User: A phenylalanine on one of the target's helices lies against several loops of this nanobody. The target is a DUF4878 domain-containing protein from Chitinophagaceae, possibly just one domain.

Target: MKKIISASFLFLFLCACNENKVSEQEPEDQKTDLNAATDFIRYALDGNYDKARKMVVPDSVNRQTIDLFEWDYRNKRSPEEKRSYRESSIHILQSRHLNDSVTILTYSNSFRNTPDSLKVVRINGQWLIDMSYRFQPKDTTRK

Starting nanobody: QVQLVESGGGLVQPGRSLRLSCAASGYVNISVYAAWYRQAPGKQRELVASIKMFGFIYYADSVKGRFTISRDNGKNTVYLQMNSLKPEDTAVYYCNVGFTDYWGQGTQVTVSS

A model of the two together, with the target as the first chain:
């Protein structure tokens, strides 16, 4: 009666839980938009800009942007602020796929607790952080 | 393609408040970096306040405690609330977003009796 139909239907619906099992394969998904974003945020909060820089789109605007973030971190952040960043947790609030190559991630961190957005783009099979939204393929001119 | 429109400037007496807005349009997103600069006649443009990814906020010492930068990512708009205005705050205020070389036209703030 309810058990047979519910079990079968729940088992097929729990094949959607196999999609949740894909979420549980976070290490394999380190090449995903989510893992790229969370790794980038963690590197930046820890002050590891050598690694953070490798996670951004390799163009002049993105390179200049991440270099300015590193400069600010080194020259404008107090030791107490840096400790707060290192101790903070990252909370993913939403992942919105605009298309197969662009994801907007909404996140917060525990020291500020204010939602913010991060754009992640897929280039040659690799998910990278795009700190320069207007330089997407659709908008190829820099004005 | 990218436009930045500052508004909210004006002539006010010392001690009053103004709220500046910078509306960004085009394919630019303020979530990476948004800042307010100002330039008084005969002086260099100076950074007043900025807000970056991760919620990192900076204020120049001359405005700390009086000015508040904020943003609404959904509207691509950045704000500068300026309280307890002083004659020394008189300048053209400029918005910059995304660490781009695009600048707004600026909005004049004049604090005078």
């Amino acid at each position: 009666m309810k058990k047979i139909i519910s079990a079968s239907f729940l088992f097929l619906f729990l094949c959607a839980c196999n999609e949740n099992k894909v979420s549980e394969q976070e290490p394999e998904d380190q090449k995903t938009d989510l893992n790229a974003a969370t790794d980038f945020i963690r590197y930046a909060l820890d002050g590891n800009y050598d690694k953070a820089r490798k996670m951004v789109v390799p163009d002049s605007v993105n390179r200049q942007t991440i270099d300015l973030f590193e400069w600010d971190y080194r020259n404008k952040r107090s030791p107490e602020e840096k400790r707060s960043y290192r101790e903070s947790s990252i909370h993913i609030l939403q992942s919105r796929h605009l298309n197969d190559s662009v994801t907007i991630l909404t996140y917060s961190n525990s020291f500020r607790n204010t939602p913010d957005s991060l754009k992640v783009v897929r280039i040659n099979g690799q998910w990278l952080i795009d700190m320069s939204y207007r330089f997407q393929p659709k908008d190829t001119t820099r004005k | 393609q990218v436009q930045l429109v500052e508004s909210g400037g004006g002539l006010v007496q010392p001690g009053r408040s103004l709220r500046l807005s910078c509306a960004a349009s085009g394919y630019v997103n303020i979530s990476v970096y948004a800042a307010w600069y100002r330039q008084a006649p005969g002086k260099q443009r100076e950074l007043v306040a900025s807000i970056k990814m991760f919620g990192f906020i900076y204020y120049a010492d001359s405005v700390k405690g009086r000015f508040t930068i904020s943003r609404d990512n959904g509207k691509n708009t950045v704000y500068l609330q300026m309280n307890s205005l002083k004659p020394e705050d008189t300048a053209v205020y400029y918005c910059n977003v995304g660490f781009t070389d695009y600048w707004g036209q600026g909005t004049q703030v004049t604090v005078s009796s």

How do they meet?

Expert: That residue is target F69, touched by binder V32 in CDR1, K52, M53 and F54 in CDR2, and F99 in CDR3. Numbering is sequential along each chain. All structures and binding effects here are computed, not measured, and may be mistaken.

User: What does Y58W do?

Expert: Predicted affinity is essentially unchanged, so Y58 stays. Either CDR2 ring rests against target K76, and the larger one appears to add little.

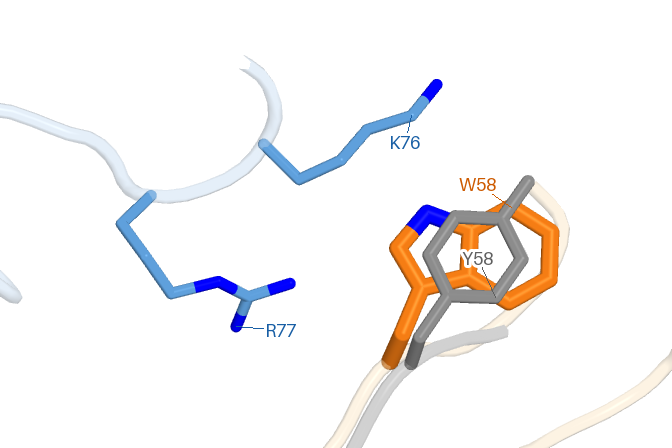
Y58W beside target K76 and R77, with the old side chain gray, the new orange and target residues blue. The close-ups each come from a single predicted structure, whose polar contacts are dashed; the text follows the consensus of the predictions, so the two can differ.

User: And F54D?

Expert: It is predicted to weaken binding greatly, and the mutant cannot be placed reliably. Binder F54 occupies a pocket lined by target F40, I41, A44, L45, F69 and Y107. Burying a charge there is probably costly.

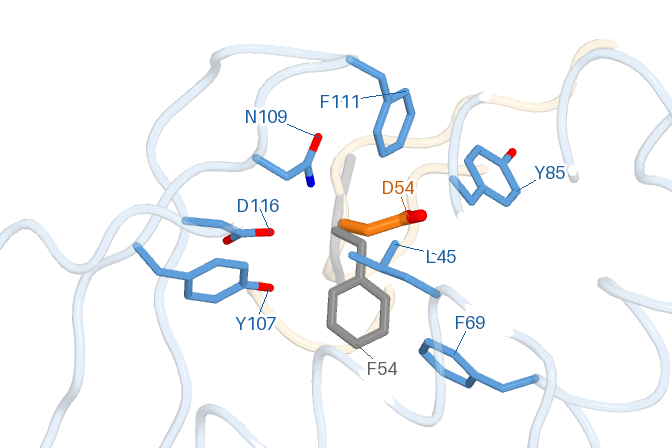
F54D laid onto the earlier pose, near target L45, F69 and Y107.

User: What about K52V+F54H+I57Y?

Expert: Predicted affinity falls, and the binding geometry is uncertain. Valine cannot keep binder K52's salt bridge to target D72, and histidine makes the pocket residue more polar. Binder I57 hydrogen-bonds to target R77 through its backbone. No replacement can be blamed individually.

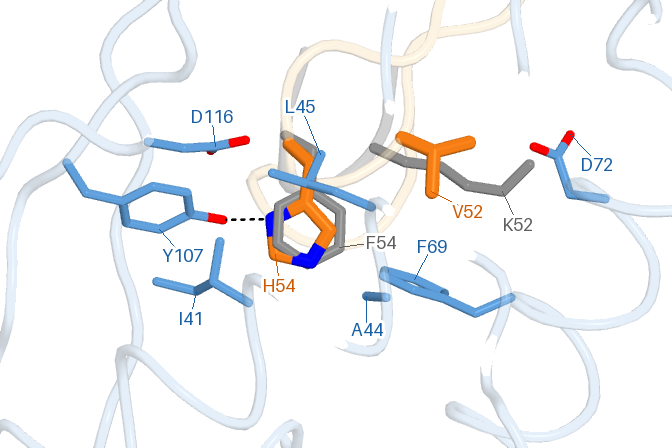
F54H and K52V near target I41, F69 and D72.

User: How does V28D fare?

Expert: Predicted affinity rises, making this the running best. In CDR1, valine only grazes target Y133 and R134, whereas aspartate forms a salt bridge with target K119, a likely source of the gain.

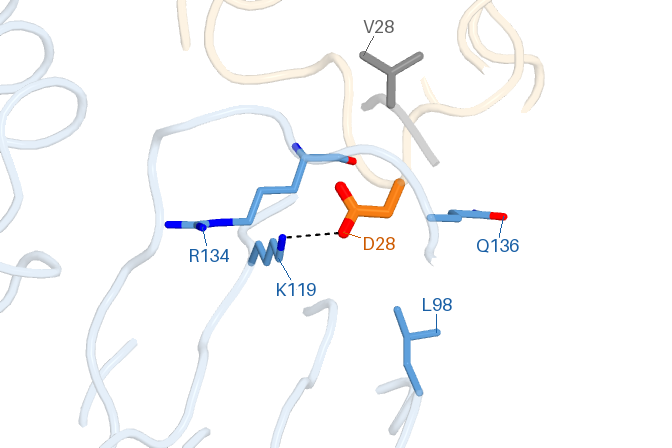
V28D near target K119 and R134, with the old binder laid onto the new pose.

User: And K52W on that design?

Expert: It is predicted to strengthen binding and joins D28 in the running best. Here the lysine touches target F69 without its earlier salt bridge. Tryptophan covers both F69 and D72, and its broad ring may suit this helix face.

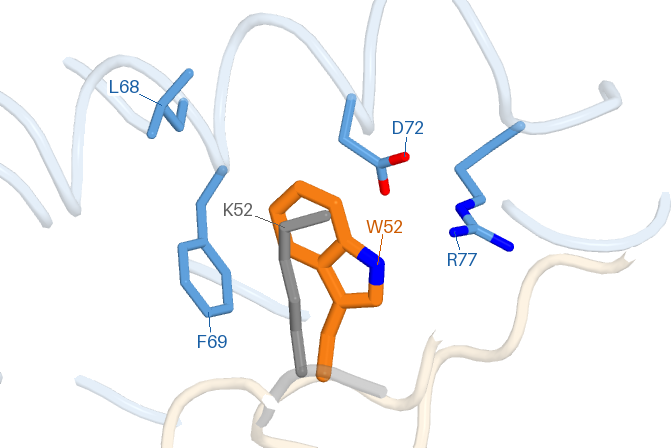
K52W beside target L68, F69 and D72.

User: What happens with S31L+F54Y+F56L?

Expert: Predicted affinity drops sharply, with no dependable placement. Leucine cannot make binder S31's hydrogen bond to the target S117 backbone. Tyrosine adds a hydroxyl to the greasy pocket, and binder F56 gives up the ring that lies against target L45, Y85 and F111. Any of these could matter.

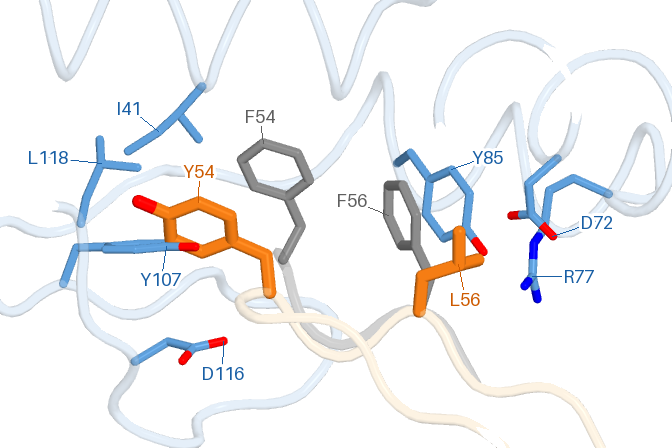
F54Y and F56L laid onto the earlier pose, near target I41, Y85 and Y107.

User: What about W52M?

Expert: Predicted affinity is lower, so tryptophan stays. Methionine touches the same target residues, F69 and D72, so the contacts don't explain it. A flexible chain may cover them less well than a rigid ring.

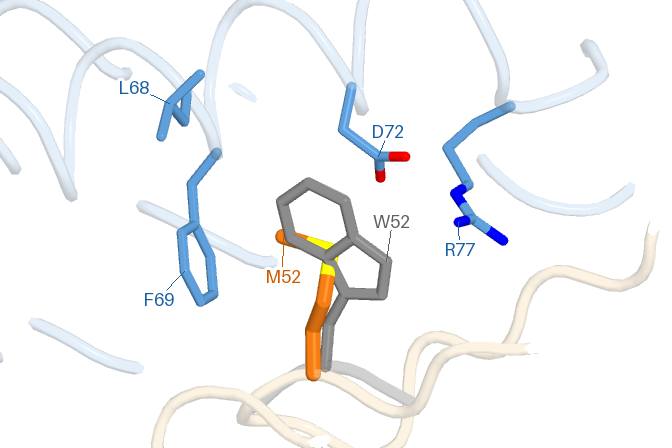
W52M beside target F69 and D72.

User: And D28M+W52K+Y102W?

Expert: This is predicted to weaken binding substantially. Binder position 28 loses its salt bridge to target K119, and CDR3 position 102 loses its hold on target Y133. Lysine pairs with target D72, but that evidently fails to offset the combined changes.

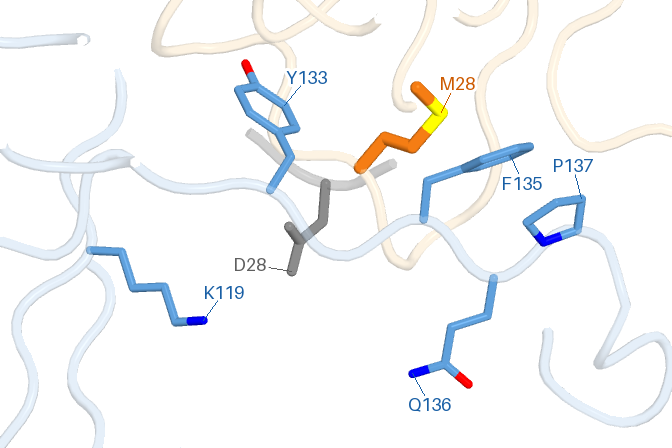
D28M near target K119, Y133 and Q136.

User: How about W52H+F54Q+F56M?

Expert: Predicted affinity is far lower, and the mutant's position is unresolved. CDR2 trades large aromatics for smaller or more polar side chains, probably losing nonpolar contact around target F69, the pocket and Y85.

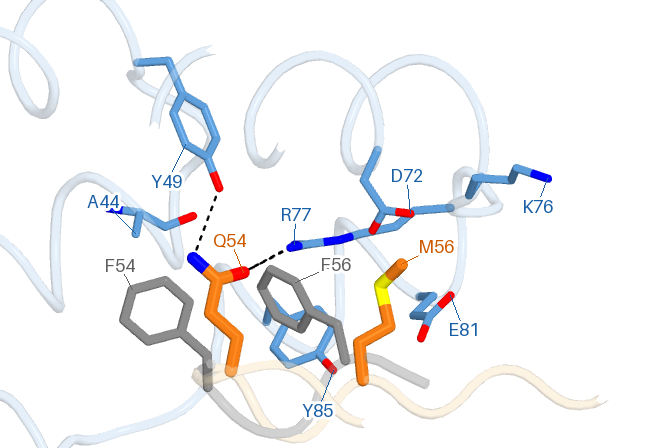
F54Q and F56M near target A44, D72 and Y85.

User: And S31V+F54E+G55L?

Expert: Predicted affinity falls steeply, again without a trustworthy complex. Binder position 31 loses its hydroxyl, the pocket receives a charge, and leucine adds bulk at G55, whose backbone bonds to target R112. The charge is a suspect, given F54D, but is not isolated here.

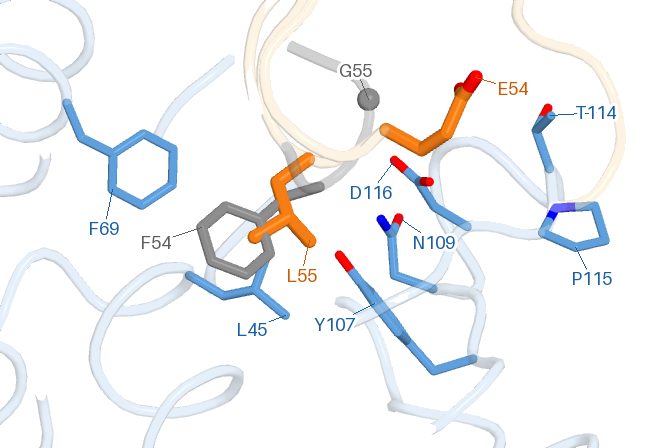
F54E and G55L near target L45, Y107 and D116.

User: What does V32T+F56P+T100I do?

Expert: It is predicted to weaken binding severely, and no clear arrangement emerges. Threonine adds polarity against target F69 and M131, while proline removes the ring beside target Y85 and may distort CDR2. The effect at binder T100, which touches target Y133, cannot be separated.

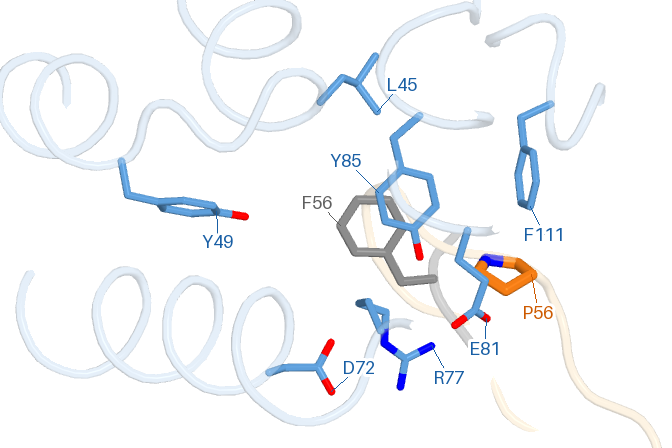
F56P near target L45, Y85 and F111.

User: And Y27G+D28V+D101N?

Expert: Predicted affinity is higher, and this becomes the running best. Binder Y27's contact with target Y133 and D28's salt bridge disappear. Instead, the backbones of binder G27 and N29 hydrogen-bond to those of target F135 and Y133, respectively. Glycine may let CDR1 settle along this loop, though credit is not separable. Position 101 makes no lasting contact either way.

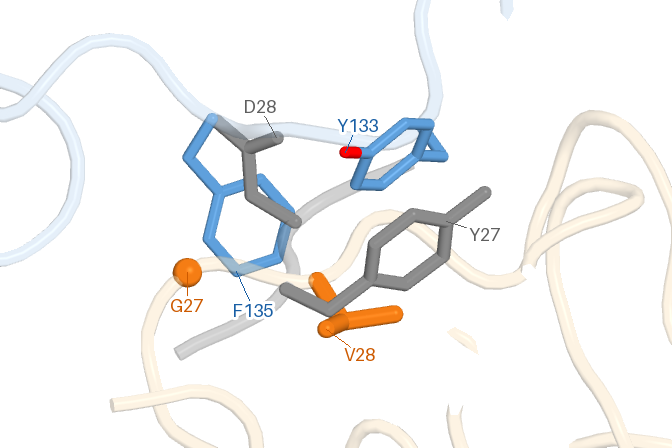
D28V and Y27G near target Y133 and F135, with the old binder laid onto the new pose.

User: What about F54L+G55Q+G98A?

Expert: Together they are predicted to strengthen binding, and all enter the running best. Leucine keeps the pocket nonpolar, retaining backbone bonds to target Y107 and N109. Where G55 hardly engages, glutamine lies along target R112 and T114 and hydrogen-bonds to D116, with its backbone bonding to Y85. In CDR3, A98 firms up a marginal contact with target Y133.

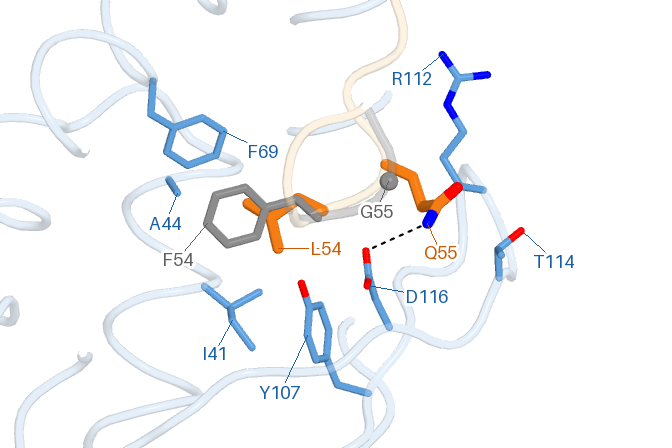
F54L and G55Q near target I41, Y107, R112 and D116.

User: And V32F?

Expert: Predicted affinity falls a long way. Both side chains touch target M131, but binder M53 loses its own M131 contact and S31 loses its bond to target S117. The ring may be pushing its neighbours aside.

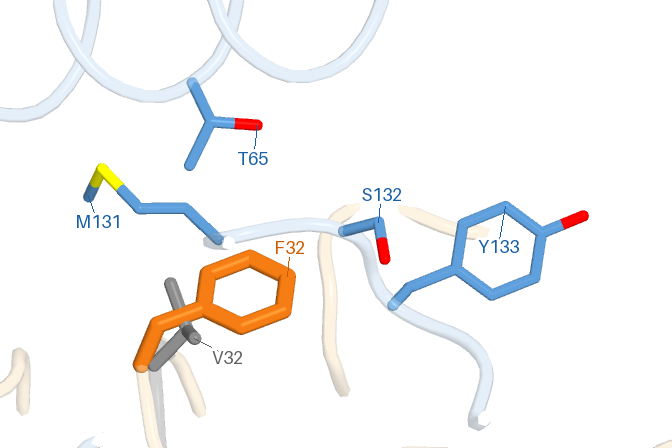
V32F beside target M131 and Y133.

User: How does N29T+S31Q+F56Y fare?

Expert: Predicted affinity is much lower, with no credible placement. The replacements alter binder N29 against target Y133 and F135, lengthen S31 beside target S117, and add a hydroxyl to F56, now among target F69, Y73, R77 and Y85. Crowding is plausible, but its source is unclear.

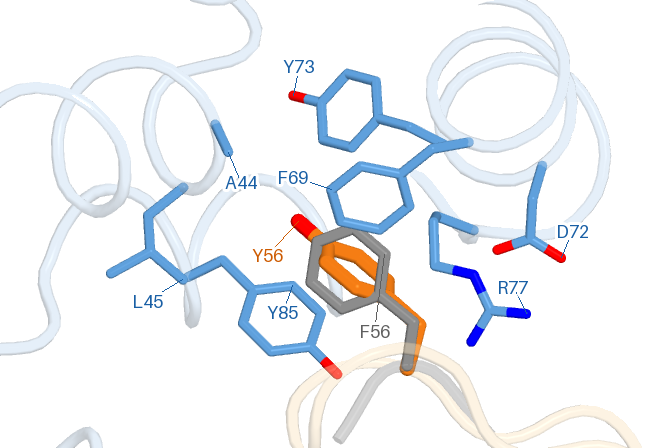
F56Y laid onto the earlier pose, near target F69, Y73 and Y85.

User: And F56R+I57V+T100I?

Expert: This is predicted to weaken binding. Arginine gains a salt bridge to target D72 and hydrogen bonds to Y49 and the F69 backbone, but sits near the positive R77. Repulsion and lost aromatic contact may outweigh those gains. Binder positions 57 and 100 keep their contacts with target R77 and Y133, though they could also contribute.

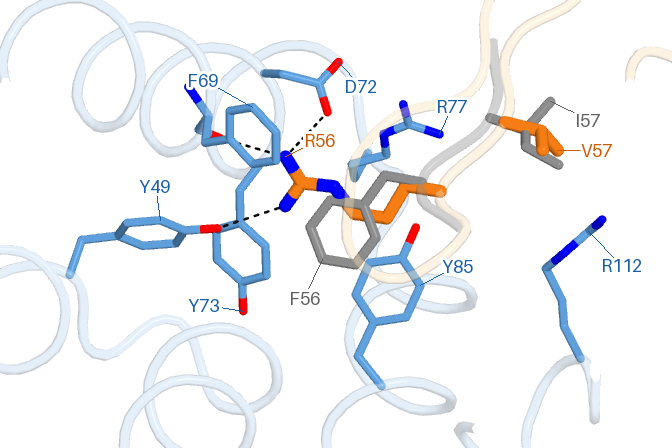
F56R and I57V near target Y49, D72 and R77.

User: What does Q55G do?

Expert: Predicted affinity falls sharply. Glycine loses the bonds to target D116 and Y85 and only skims R112, while binder S31 loses its bond to target S117. This single reversal suggests that glutamine matters greatly in the running best.

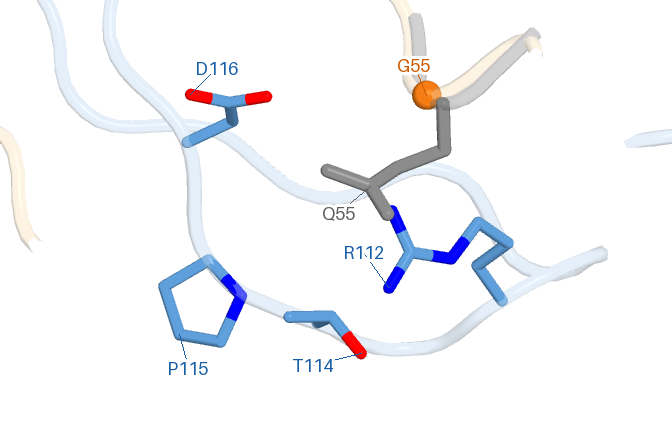
Q55G near target R112, T114 and D116.

User: And V28Y+S31N+M53N?

Expert: Predicted affinity is far lower, and the binding mode is undetermined. Tyrosine adds bulk beside target Y133, and asparagine replaces the serine bonded to target S117. Binder M53, against target F40, F69 and M131, turns polar, which probably suits those neighbours poorly. Their separate effects are unknown.

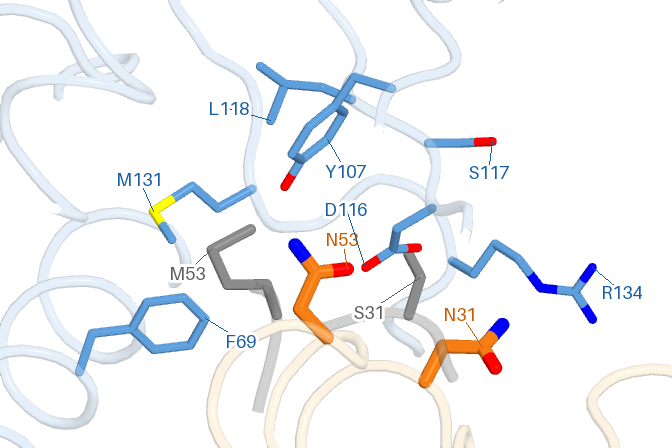
M53N and S31N near target F69, S117 and M131.

User: Which design is best overall?

Expert: The one carrying Y27G+K52W+F54L+G55Q+G98A+D101N, with position 28 back to valine. Its predicted affinity is far higher than the start's, and its interface is modelled with confidence.

Final nanobody: QVQLVESGGGLVQPGRSLRLSCAASGGVNISVYAAWYRQAPGKQRELVASIWMLQFIYYADSVKGRFTISRDNGKNTVYLQMNSLKPEDTAVYYCNVAFTNYWGQGTQVTVSS

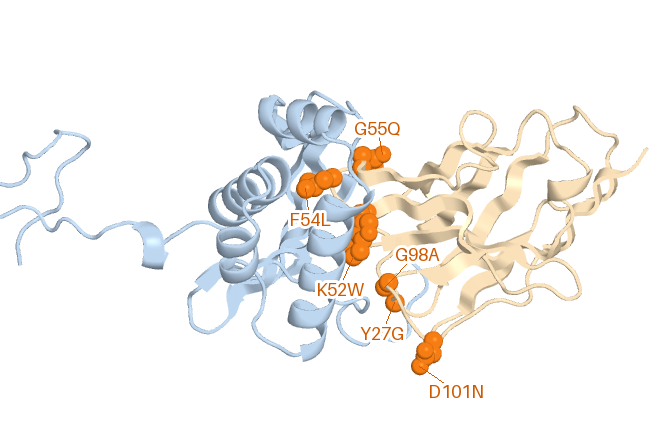
The whole final complex, with the target pale blue, the binder pale orange and side chains that differ from the start as orange spheres.

User: What does this target want from a binder?

Expert: The predictions favor a largely nonpolar CDR2 around target F69: tryptophan at binder position 52, methionine at 53, leucine or phenylalanine in the pocket at 54, and phenylalanine at 56. At the pocket's edge they favor Q55, which bonds to target D116, as do framework R71 and N73.

In CDR1, they favor backbone pairing through G27 and N29 with the target's Y133 to F135 stretch, with a small S31 and a compact V32. Aspartate at 28 helps in an earlier design, but the best does without it.

They argue against charge at 54, a bulky ring at 32, and swapping W52 for methionine or Q55 for glycine. Other polar residues at 53 and 54, and replacements at 31 and 56, also look unfavorable, although that evidence comes only from combined mutants.